The starting design was a 121-residue nanobody that sat nowhere in particular: it could not be placed on its target with any confidence. That target was the flagellar brake protein YcgR from Thauera aminoaromatica.

Target sequence: MAELSTPSPASPAPLDGGRGDELEKFTLRGARQILQLLQDLITHRGLITAHTGGGHSFMTAVLKVDEERGRVVLDPSPDPQANRRALAAPRLTCVTQLDGIRIQFPLVGLGEGQDKGRPALFAPLPAEMLRLQRREFYRLQVPLAHELSCLLKAEDLARKPVEVSARVIDIGAGGVAVVVPTGAAEFVIGGTLPACRLALPDGEPIELDLEVRNLNRQTQRNGTEQLRVGLRFAALPRAADTRIQRYIFKTERALNAKARGGL

Starting nanobody: QVQLVESGGGMVQPGGSLRLSCAASGFTFSTYWMSWVRRAPGKGPEWVSTISPLGGSTSYADSVKGRFTISRDNAKNTLYLQMNSLKPEDTALYYCARDLDYWDSGTFDIWGQGTQVTVSS

The predicted pose of the binder on its target:
């Protein structure tokens, strides 16, 4: 548990690729893994810093993945000089975060063009992506079979109290992410939700205060919209922390055993 | 509460200019495509212009190309439409719209109340 102490978080500098030995265990090279991670960036509307060299960078986003042509589509900069530097660079180093996990990947062969009549930047899919998951930022993906839920005490559009039962999709030492139907409640980043109730399988629900840290709209396959809400534990009692850690540990062991034996 | 509030409409003579604004609140403005849509009297909605989340990609309906300019200020959560060389056929109620799914259908999920632009001699 002492290993969960948080180091200083502000280190946006790009990683040097090719250093290999300590970073190799965090490097994805499988095509399916790379596509999935790029899709996750699109779904979460992740903002990316693209470094062009010489201390220059610009903000971008992955707008889509064109699997048929094997390329990613990026949002160009509104600054034409940034676009010219990007197109002239032999390589872009893209850096972003997804739920506290630092993600870094190279893009080579950047070009400009149009997609559906709109300007965009294009590059071949990266051959590798670095995914730096630190212990204090670890988030267990909750198996659907566990049906973990959190009762949120929030407010509706009229600022009246509502209770929303939200499915927990990931959980870590510092918080949870949940999904709710769009319009079920109003959430404000930085807002506090007091006396929420987190239901774990092994006992009574845990009462805890939550702080809204991020909001992302998601569209399900059937076109139904939902809101992903990232929630931080504001003040977690020690007994509650112990139960959460036990759940994470037990579930990780079960998932690892299944992965090893599941051919 | 998710809101889009348009302003800057008014009456203007042909050849004049107007600048529309749209104030966004209740969502992460900088991660969404945004559009202007207009509705002329007796007609259905007409798409006018679209801008990418970070402002690097813009597009326009043929009827407004070269005369209108869409822009955004993500630090102020504000979308703009600069309208120059206005014509009587530009007379419409102009809406700011959040473009939820640009790549699949151009679906607009949230709209403002609109601001009236009237171009008449």
């Amino acid at each position: 548990m002492a290993e969960l102490s948080t180091p200083s978080p502000a280190s946006p500098a790009p990683l040097d690729g090719g250093r290999g030995d300590e970073l190799e265990k965090f490097t994805l090279r499988g095509a399916r893994q790379i596509l999935q991670l790029l899709q996750d960036l699109i779904t979460h509307r992740g903002l990316i810093t693209a470094h062009t060299g010489g201390g220059h960078s610009f903000m971008t986003a992955v707008l889509k993945v064109d699997e048929e042509r094997g390329r990613v589509v990026l949002d160009p900069s509104p600054d034409p000089q940034a676009n010219r530097r990007a197109l002239a660079a032999p390589r872009l180093t893209c850096v972003t975060q997804l739920d506290g996990i630092r993600i870094q990947f190279p893009l080579v062969g950047l070009g400009e063009g149009q997609d559906k009549g709109r300007p965009a930047l294009f590059a071949p899919l990266p051959a590798e992506m670095l995914r730096l998951q630190r212990r204090e930022f670890y988030r267990l993906q909750v198996p659907l079979a566990h049906e973990l839920s959190c009762l949120l005490k929030a407010e509706d559009l009229a600022r009246k109290p509502v209770e929303v039962s939200a499915r927990v999709i990931d959980i870590g030492a510092g918080g949870v992410a949940v999904v709710v139907p769009t319009g079920a409640a109003e959430f404000v980043i930085g807002g506090t939700l007091p006396a929420c109730r987190l239901a774990l399988p092994d006992g009574e629900p845990i009462e805890l205060d939550l702080e809204v840290r991020n909001l992302n709209r998601q569209t399900q396959r059937n076109g139904t919209e939902q809101l992903r809400v990232g929630l931080r534990f504001a003040a977690l009692p020690r007994a509650a922390d112990t139960r959460i850690q036990r759940y994470i540990f037990k579930t990780e062991r079960a998932l690892n055993a299944k992965a090893r034996g599941g051919l | 509460q998710v809101q889009l509030v348009e302003s800057g409409g008014g009456m203007v003579q042909p050849g004049g200019s107007l600048r529309l604004s749209c104030a966004a609140s209740g969502f992460t403005f900088s991660t969404y495509w945004m559009s202007w849509v207009r509705r002329a009297p007796g007609k259905g909605p007409e798409w006018v212009s679209t801008i990418s989340p970070l402002g690097g990609s813009t597009s326009y309906a043929d009827s407004v190309k070269g005369r209108f300019t869409i822009s955004r200020d993500n630090a102020k959560n504000t979308l703009y439409l600069q309208m120059n060389s206005l014509k009587p056929e530009d007379t419409a109620l102009y809406y700011c719209a959040r473009d939820l799914d640009y790549w699949d259908s151009g679906t607009f999920d949230i709209w403002g109340q609109g601001t009236q632009v009237t171009v008449s001699s």

All the structures and outcomes here are computational predictions, not measured in any experiment. In each round a script mutated the parent, meaning the best design so far. Residues are numbered sequentially along each chain, not by an antibody convention.

Round 1 put alanine in place of the binder's Trp33, in CDR1, and tyrosine in place of Ser57, in CDR2. The variant scored as poorly as the parent. Shrinking one side chain while enlarging another left the nanobody without a reliable placement, and neither mutation was kept.

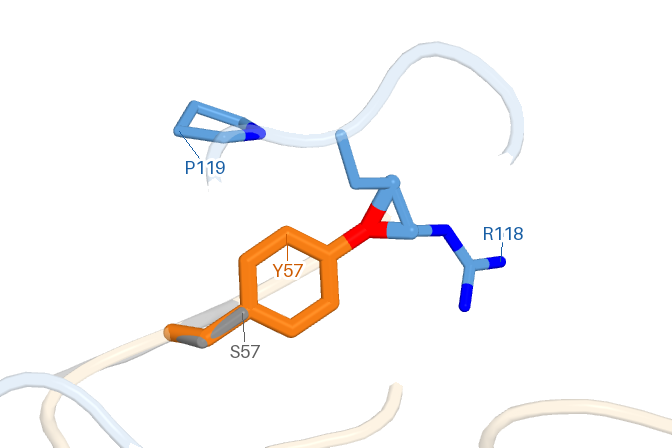
Tyrosine in place of Ser57 near target Arg118 and Pro119, with the old binder laid onto the new pose, the old side chain gray, the new one orange and target residues blue. The close-ups each come from a single predicted structure, whose polar contacts are dashed; some don't hold up in repeat predictions, and the text doesn't count them.

Round 2 tried tyrosine in place of Trp33, which made no difference by the score. With the smaller aromatic ring, the binding site was still uncertain, and the parent stayed.

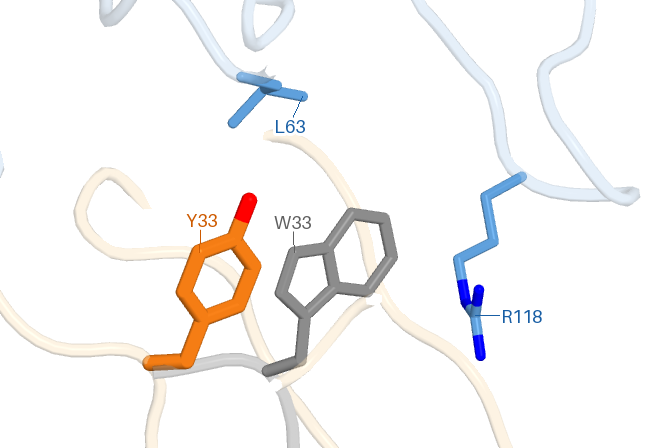
Tyrosine in place of Trp33, with target Leu63 and Arg118.

Round 3 tried isoleucine in place of Trp33. This scored just as poorly, although it became the new parent. The branched aliphatic side chain brought no trustworthy contacts to interpret.

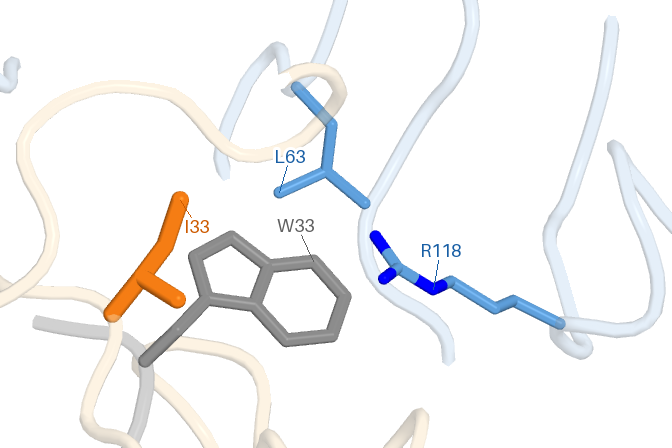
Isoleucine in place of Trp33, with target Leu63 and Arg118.

Round 4 put phenylalanine in place of Thr31, in CDR1, and the prediction was no better. Extra hydrophobic surface on this loop did not settle the nanobody, so Thr31 remained.

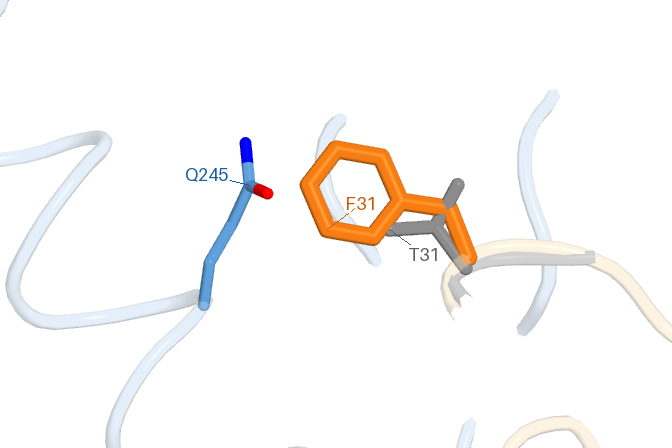
Phenylalanine in place of Thr31 near target Gln245, with the old binder laid onto the new pose.

Round 5 combined leucine in place of Ser30, in CDR1, with lysine in place of Ser52, in CDR2. The pair was level with the parent by the score. There was still no dependable interface, and both were dropped.

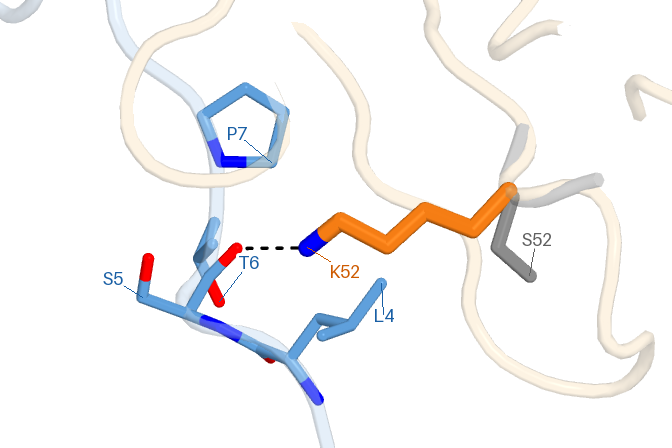
Lysine in place of Ser52 near target Leu4, Ser5, Thr6 and Pro7, with the old binder laid onto the new pose.

Round 6 put alanine in place of Ile33 and serine in place of Asp101, in CDR3. The result was far superior by the score and became the parent. The nanobody now had a defined seat, on a patch that included the target's Arg45, Leu63, Asp75 and Arg118. The binder's Ser101 hydrogen-bonded to Arg118, while Ala33 made no lasting contact with the target. A small residue at 33 may have let the surrounding loops fit, but this round alone could not divide the credit.

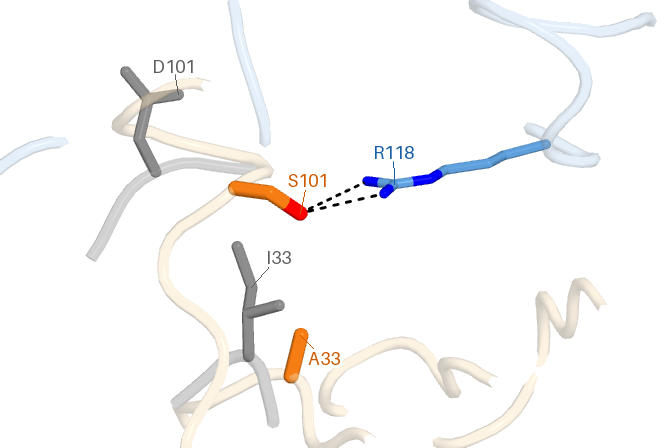
Serine in place of Asp101 and alanine in place of Ile33, with target Arg118.

Round 7 changed all three loops, with aspartate in place of Thr28, aspartate in place of Ser59 and leucine in place of Tyr102. The set was predicted to be harmful and was discarded. Position 28 stayed clear of the target. Asp59 formed a salt bridge with the target's Arg118, which serine had only grazed. Leu102 kept tyrosine's contact with target Leu63 but exchanged packing against Arg118 for a backbone hydrogen bond.

Nearby, the binder's Pro53 left Leu63, Ser101 lost its hydrogen bond, and Trp103 shifted from target Arg45 to Lys64 and Lys116. Those rearrangements may have cost more than the salt bridge returned, though no single mutation could be blamed.

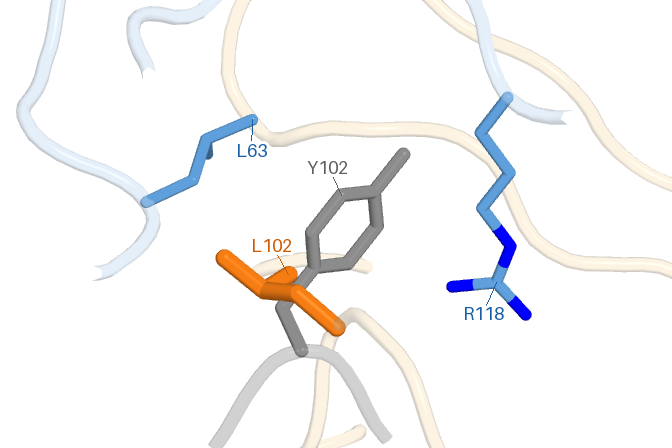
Leucine in place of Tyr102, with target Leu63 and Arg118.

Round 8 tested tyrosine in place of Thr50, in CDR2. It was predicted to be harmless but no real help, and was not kept. Tyrosine lay against the target's Arg118, which threonine had hardly reached, and the binder's Ser59 gained a hydrogen bond to the same residue. Meanwhile Tyr102 left that arginine and picked up target Lys64 and Asp115. One aromatic partner for Arg118 seemed to have replaced another, which could explain the tie.

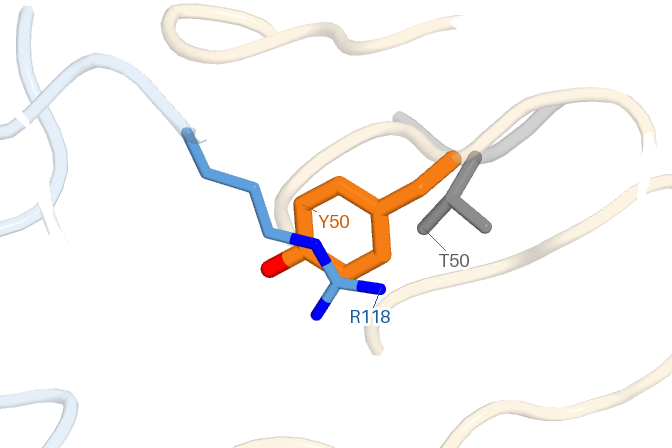
Tyrosine in place of Thr50, with target Arg118.

Round 9 put aspartate back in place of Ser101 and methionine in place of Phe108, both in CDR3. The score hardly moved, and the parent stood. Position 101 lost its hydrogen bond to target Arg118, and position 108 had no stable contact either way. The binder's Ser59 took up a bond to Arg118, while at target Arg45 a backbone bond from Leu100 replaced packing by Trp103. Ser101 thus looked dispensable, pointing to Ala33 as the likelier source of the gain in round 6.

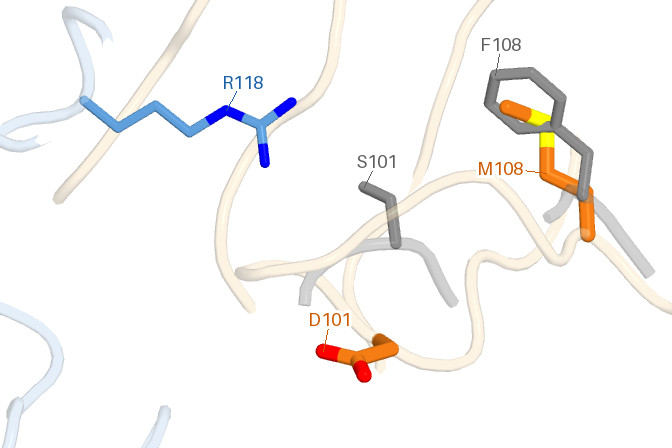
Aspartate in place of Ser101 and methionine in place of Phe108, with target Arg118.

Round 10 put tyrosine in place of Ser52 and phenylalanine in place of Thr58, both in CDR2. This design was far inferior by the score and was rejected. In the parent, Ser52 hydrogen-bonded to the target's Asp75 and Thr58 brushed Pro119; the variant could no longer be placed reliably. A serine bond needs a close approach, so a large ring at 52 plausibly crowded the site, although Phe58 may have contributed.

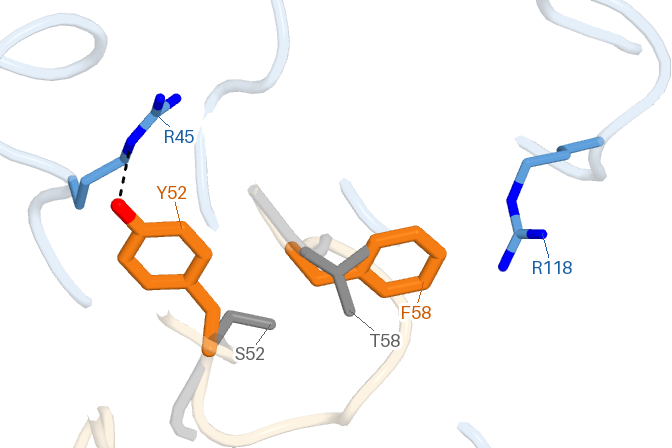
Tyrosine in place of Ser52 and phenylalanine in place of Thr58 near target Arg45 and Arg118, with the old binder laid onto the new pose.

Round 11 paired tyrosine in place of Thr50 with proline in place of Leu100, in CDR3. The predicted effect was neutral, and neither was carried forward. Tyr50 again rested on target Arg118, and Pro100 made a backbone hydrogen bond to target Arg45, which leucine had only skimmed. The binder's Tyr102 gained a backbone bond to Arg118 as Ser101 lost its bond, and Trp103 moved from Arg45 to target Lys64 and Val73. The gains and losses apparently canceled.

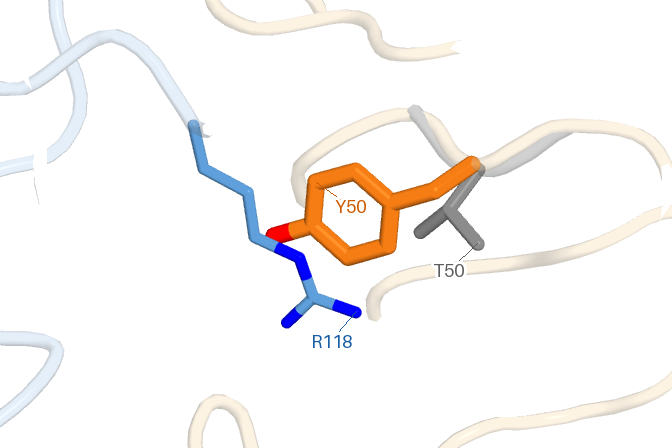
Tyrosine in place of Thr50, shown beside target Arg118.

Round 12 paired tyrosine in place of Thr50 with leucine in place of Tyr102. Together they were predicted to be helpful, giving a new parent. Tyr50 covered the target's Arg118, while position 102 went from touching Leu63 and Arg118 to touching Leu63 and Ile42, two aliphatic target residues well suited to leucine. The binder's Gly56 added a backbone bond to target Asp75, and Ser59 packed against Arg118 and bonded to it. Ser101 let go of Arg118, as Trp103 did of Arg45.

Since Tyr50 alone had been neutral, Leu102 made the difference in this setting. Yet it had also been part of the inferior design in round 7, so its value may depend on another ring attending to the arginine.

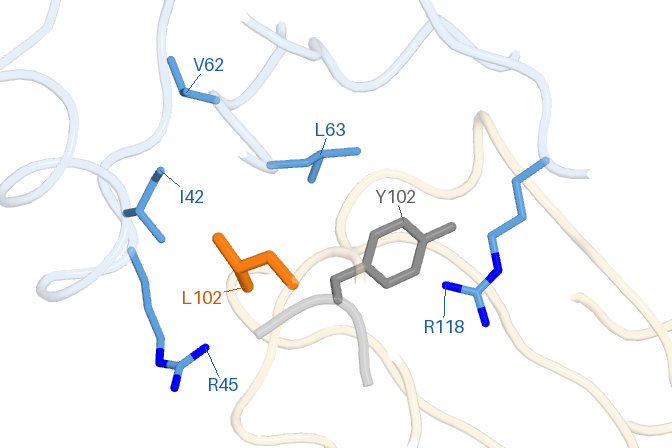
Leucine in place of Tyr102, with target Ile42, Arg45, Val62, Leu63 and Arg118.

Round 13 brought isoleucine in place of Thr58, aspartate in place of both Ser59 and Ser101, and arginine in place of CDR3's Thr107. The variant was slightly superior by the score, and all four were kept. At 59, a hydrogen bond to target Arg118 became a salt bridge, a natural pairing of opposite charges. Ile58 only grazed target Pro119, positions 101 and 107 held no steady contacts, and the binder's Asp104 lost a salt bridge to target Lys116. Trading one charge pair for another may be why the gain was small.

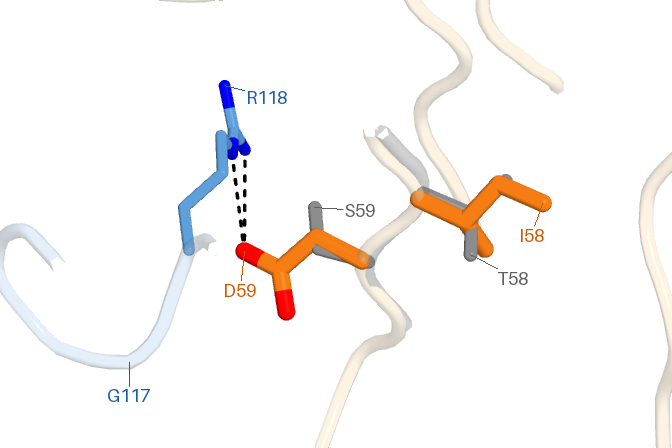
Aspartate in place of Ser59 and isoleucine in place of Thr58, with target Gly117 and Arg118.

Round 14 put aspartate in place of Ala33 and threonine in place of Ile58. The pair was predicted to be very harmful and was dropped. The nanobody lost its defined placement, even though neither original side chain had much contact with the target. Threonine at 58 had been tolerated in earlier parents, so suspicion fell on Asp33. A carboxylate there may have been cut off from water or disturbed the neighboring loops.

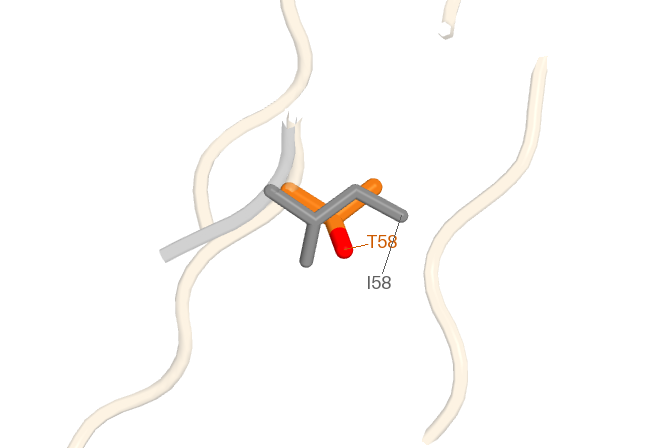
Threonine in place of Ile58, with no target residue close enough to be drawn.

Round 15 put arginine in place of Ser30 and lysine in place of Ile58. By the score this was superior, and it became the parent. Arg30 lay against the target's Leu47, which serine had scarcely touched, while Lys58 kept the same glancing contact with Pro119. Arginine's long hydrocarbon stem can pack against leucine, making 30 the more evident contributor, but the two were not tested apart.

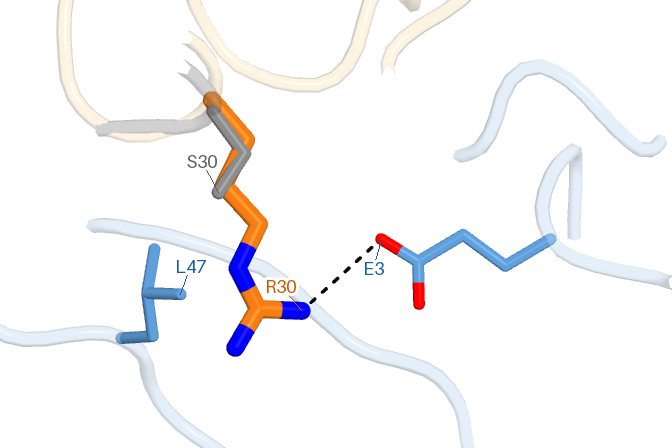
Arginine in place of Ser30, with target Glu3 and Leu47.

Round 16 tried isoleucine in place of Leu100. The swap was predicted to be harmless, with no gain, and leucine stayed. Both residues made the same hydrogen bond to target Arg45 through the backbone, which probably explains why the side chain's branching mattered so little.

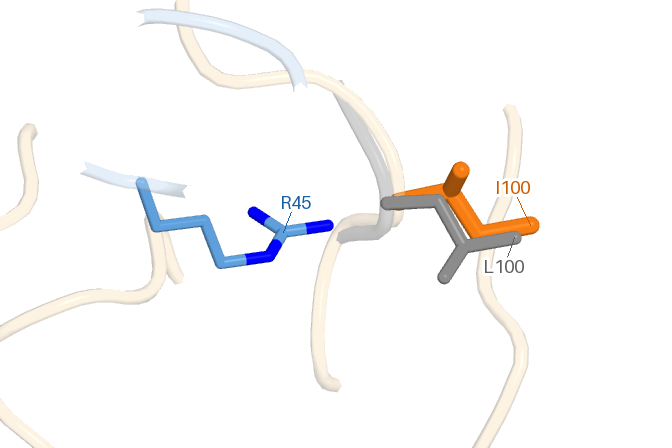
Isoleucine in place of Leu100, with target Arg45.

Round 17 put threonine in place of Ser105 and lysine in place of Arg107, both in CDR3. They were predicted to be slightly helpful and were kept. Threonine preserved serine's hydroxyl group and the hydrogen bond to target Arg118, and position 107 remained out of steady contact. The contacts did not explain the improvement.

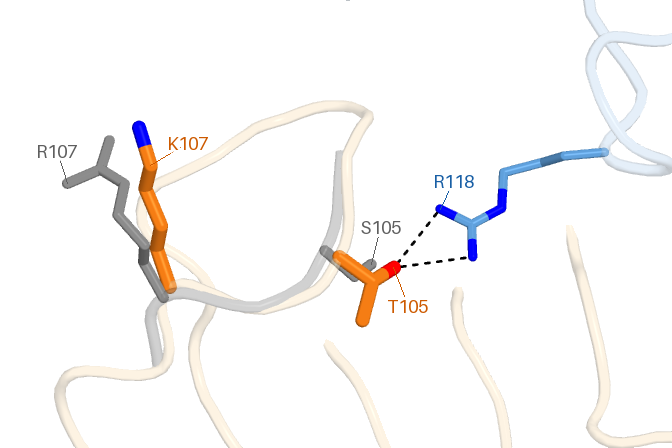
Threonine in place of Ser105 and lysine in place of Arg107, with target Arg118.

That design was the best overall, far superior to the start by the score and with a confidently modeled interface. It differed from the starting nanobody by carrying Arg30, Ala33, Tyr50, Lys58, Asp59, Leu102, Thr105 and Lys107.

Final nanobody: QVQLVESGGGMVQPGGSLRLSCAASGFTFRTYAMSWVRRAPGKGPEWVSYISPLGGSKDYADSVKGRFTISRDNAKNTLYLQMNSLKPEDTALYYCARDLDLWDTGKFDIWGQGTQVTVSS

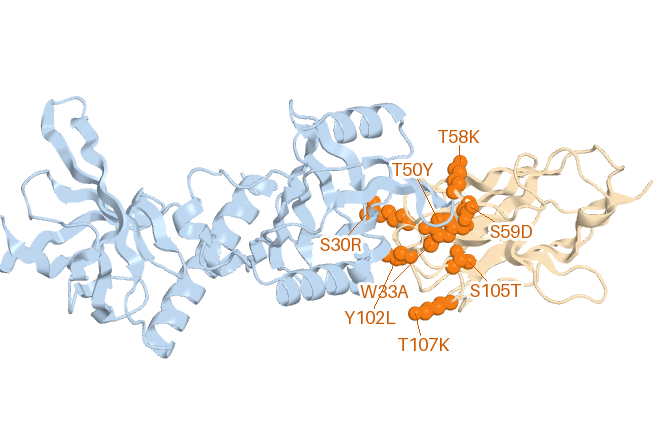
The whole final complex, with the target pale blue, the binder pale orange and side chains that differ from the start as orange spheres.

For this target, the predictions favored a binder that surrounded YcgR's Arg118 with an aromatic ring at 50, a carboxylate at 59 and a small hydroxyl residue at 105. Alongside Tyr50, they preferred leucine at 102, facing target Ile42 and Leu63. A long side chain at 30 reached target Leu47, next to where the binder's Thr31 and Tyr32 met Arg45. Position 100 bonded to Arg45 through the backbone and tolerated leucine, isoleucine or proline.

Much of the modeled interface came from residues that were never varied. The binder's Trp103 spread across target Leu63, Lys64, Val73, Asp115, Arg118 and Ala120, and Asp104 formed a salt bridge with Lys64. In CDR2, Pro53 met target Leu63, Leu54 lay against Leu47, Met59 and Thr60, and both Leu54 and Gly56 made backbone bonds to Asp75.

The predictions also favored keeping some binder positions small: alanine at 33, serine at 52 to bond with target Asp75, and serine at 57 to bond with the backbone of target Pro119. Every design with a bulky or charged residue at one of these lacked a reliable placement, and Tyr57 may be why Ala33 showed no benefit in round 1. Most of those substitutions came with other mutations, so the lesson is an inference, but bulk at any of the three, and charge at 33, looked like the things to avoid.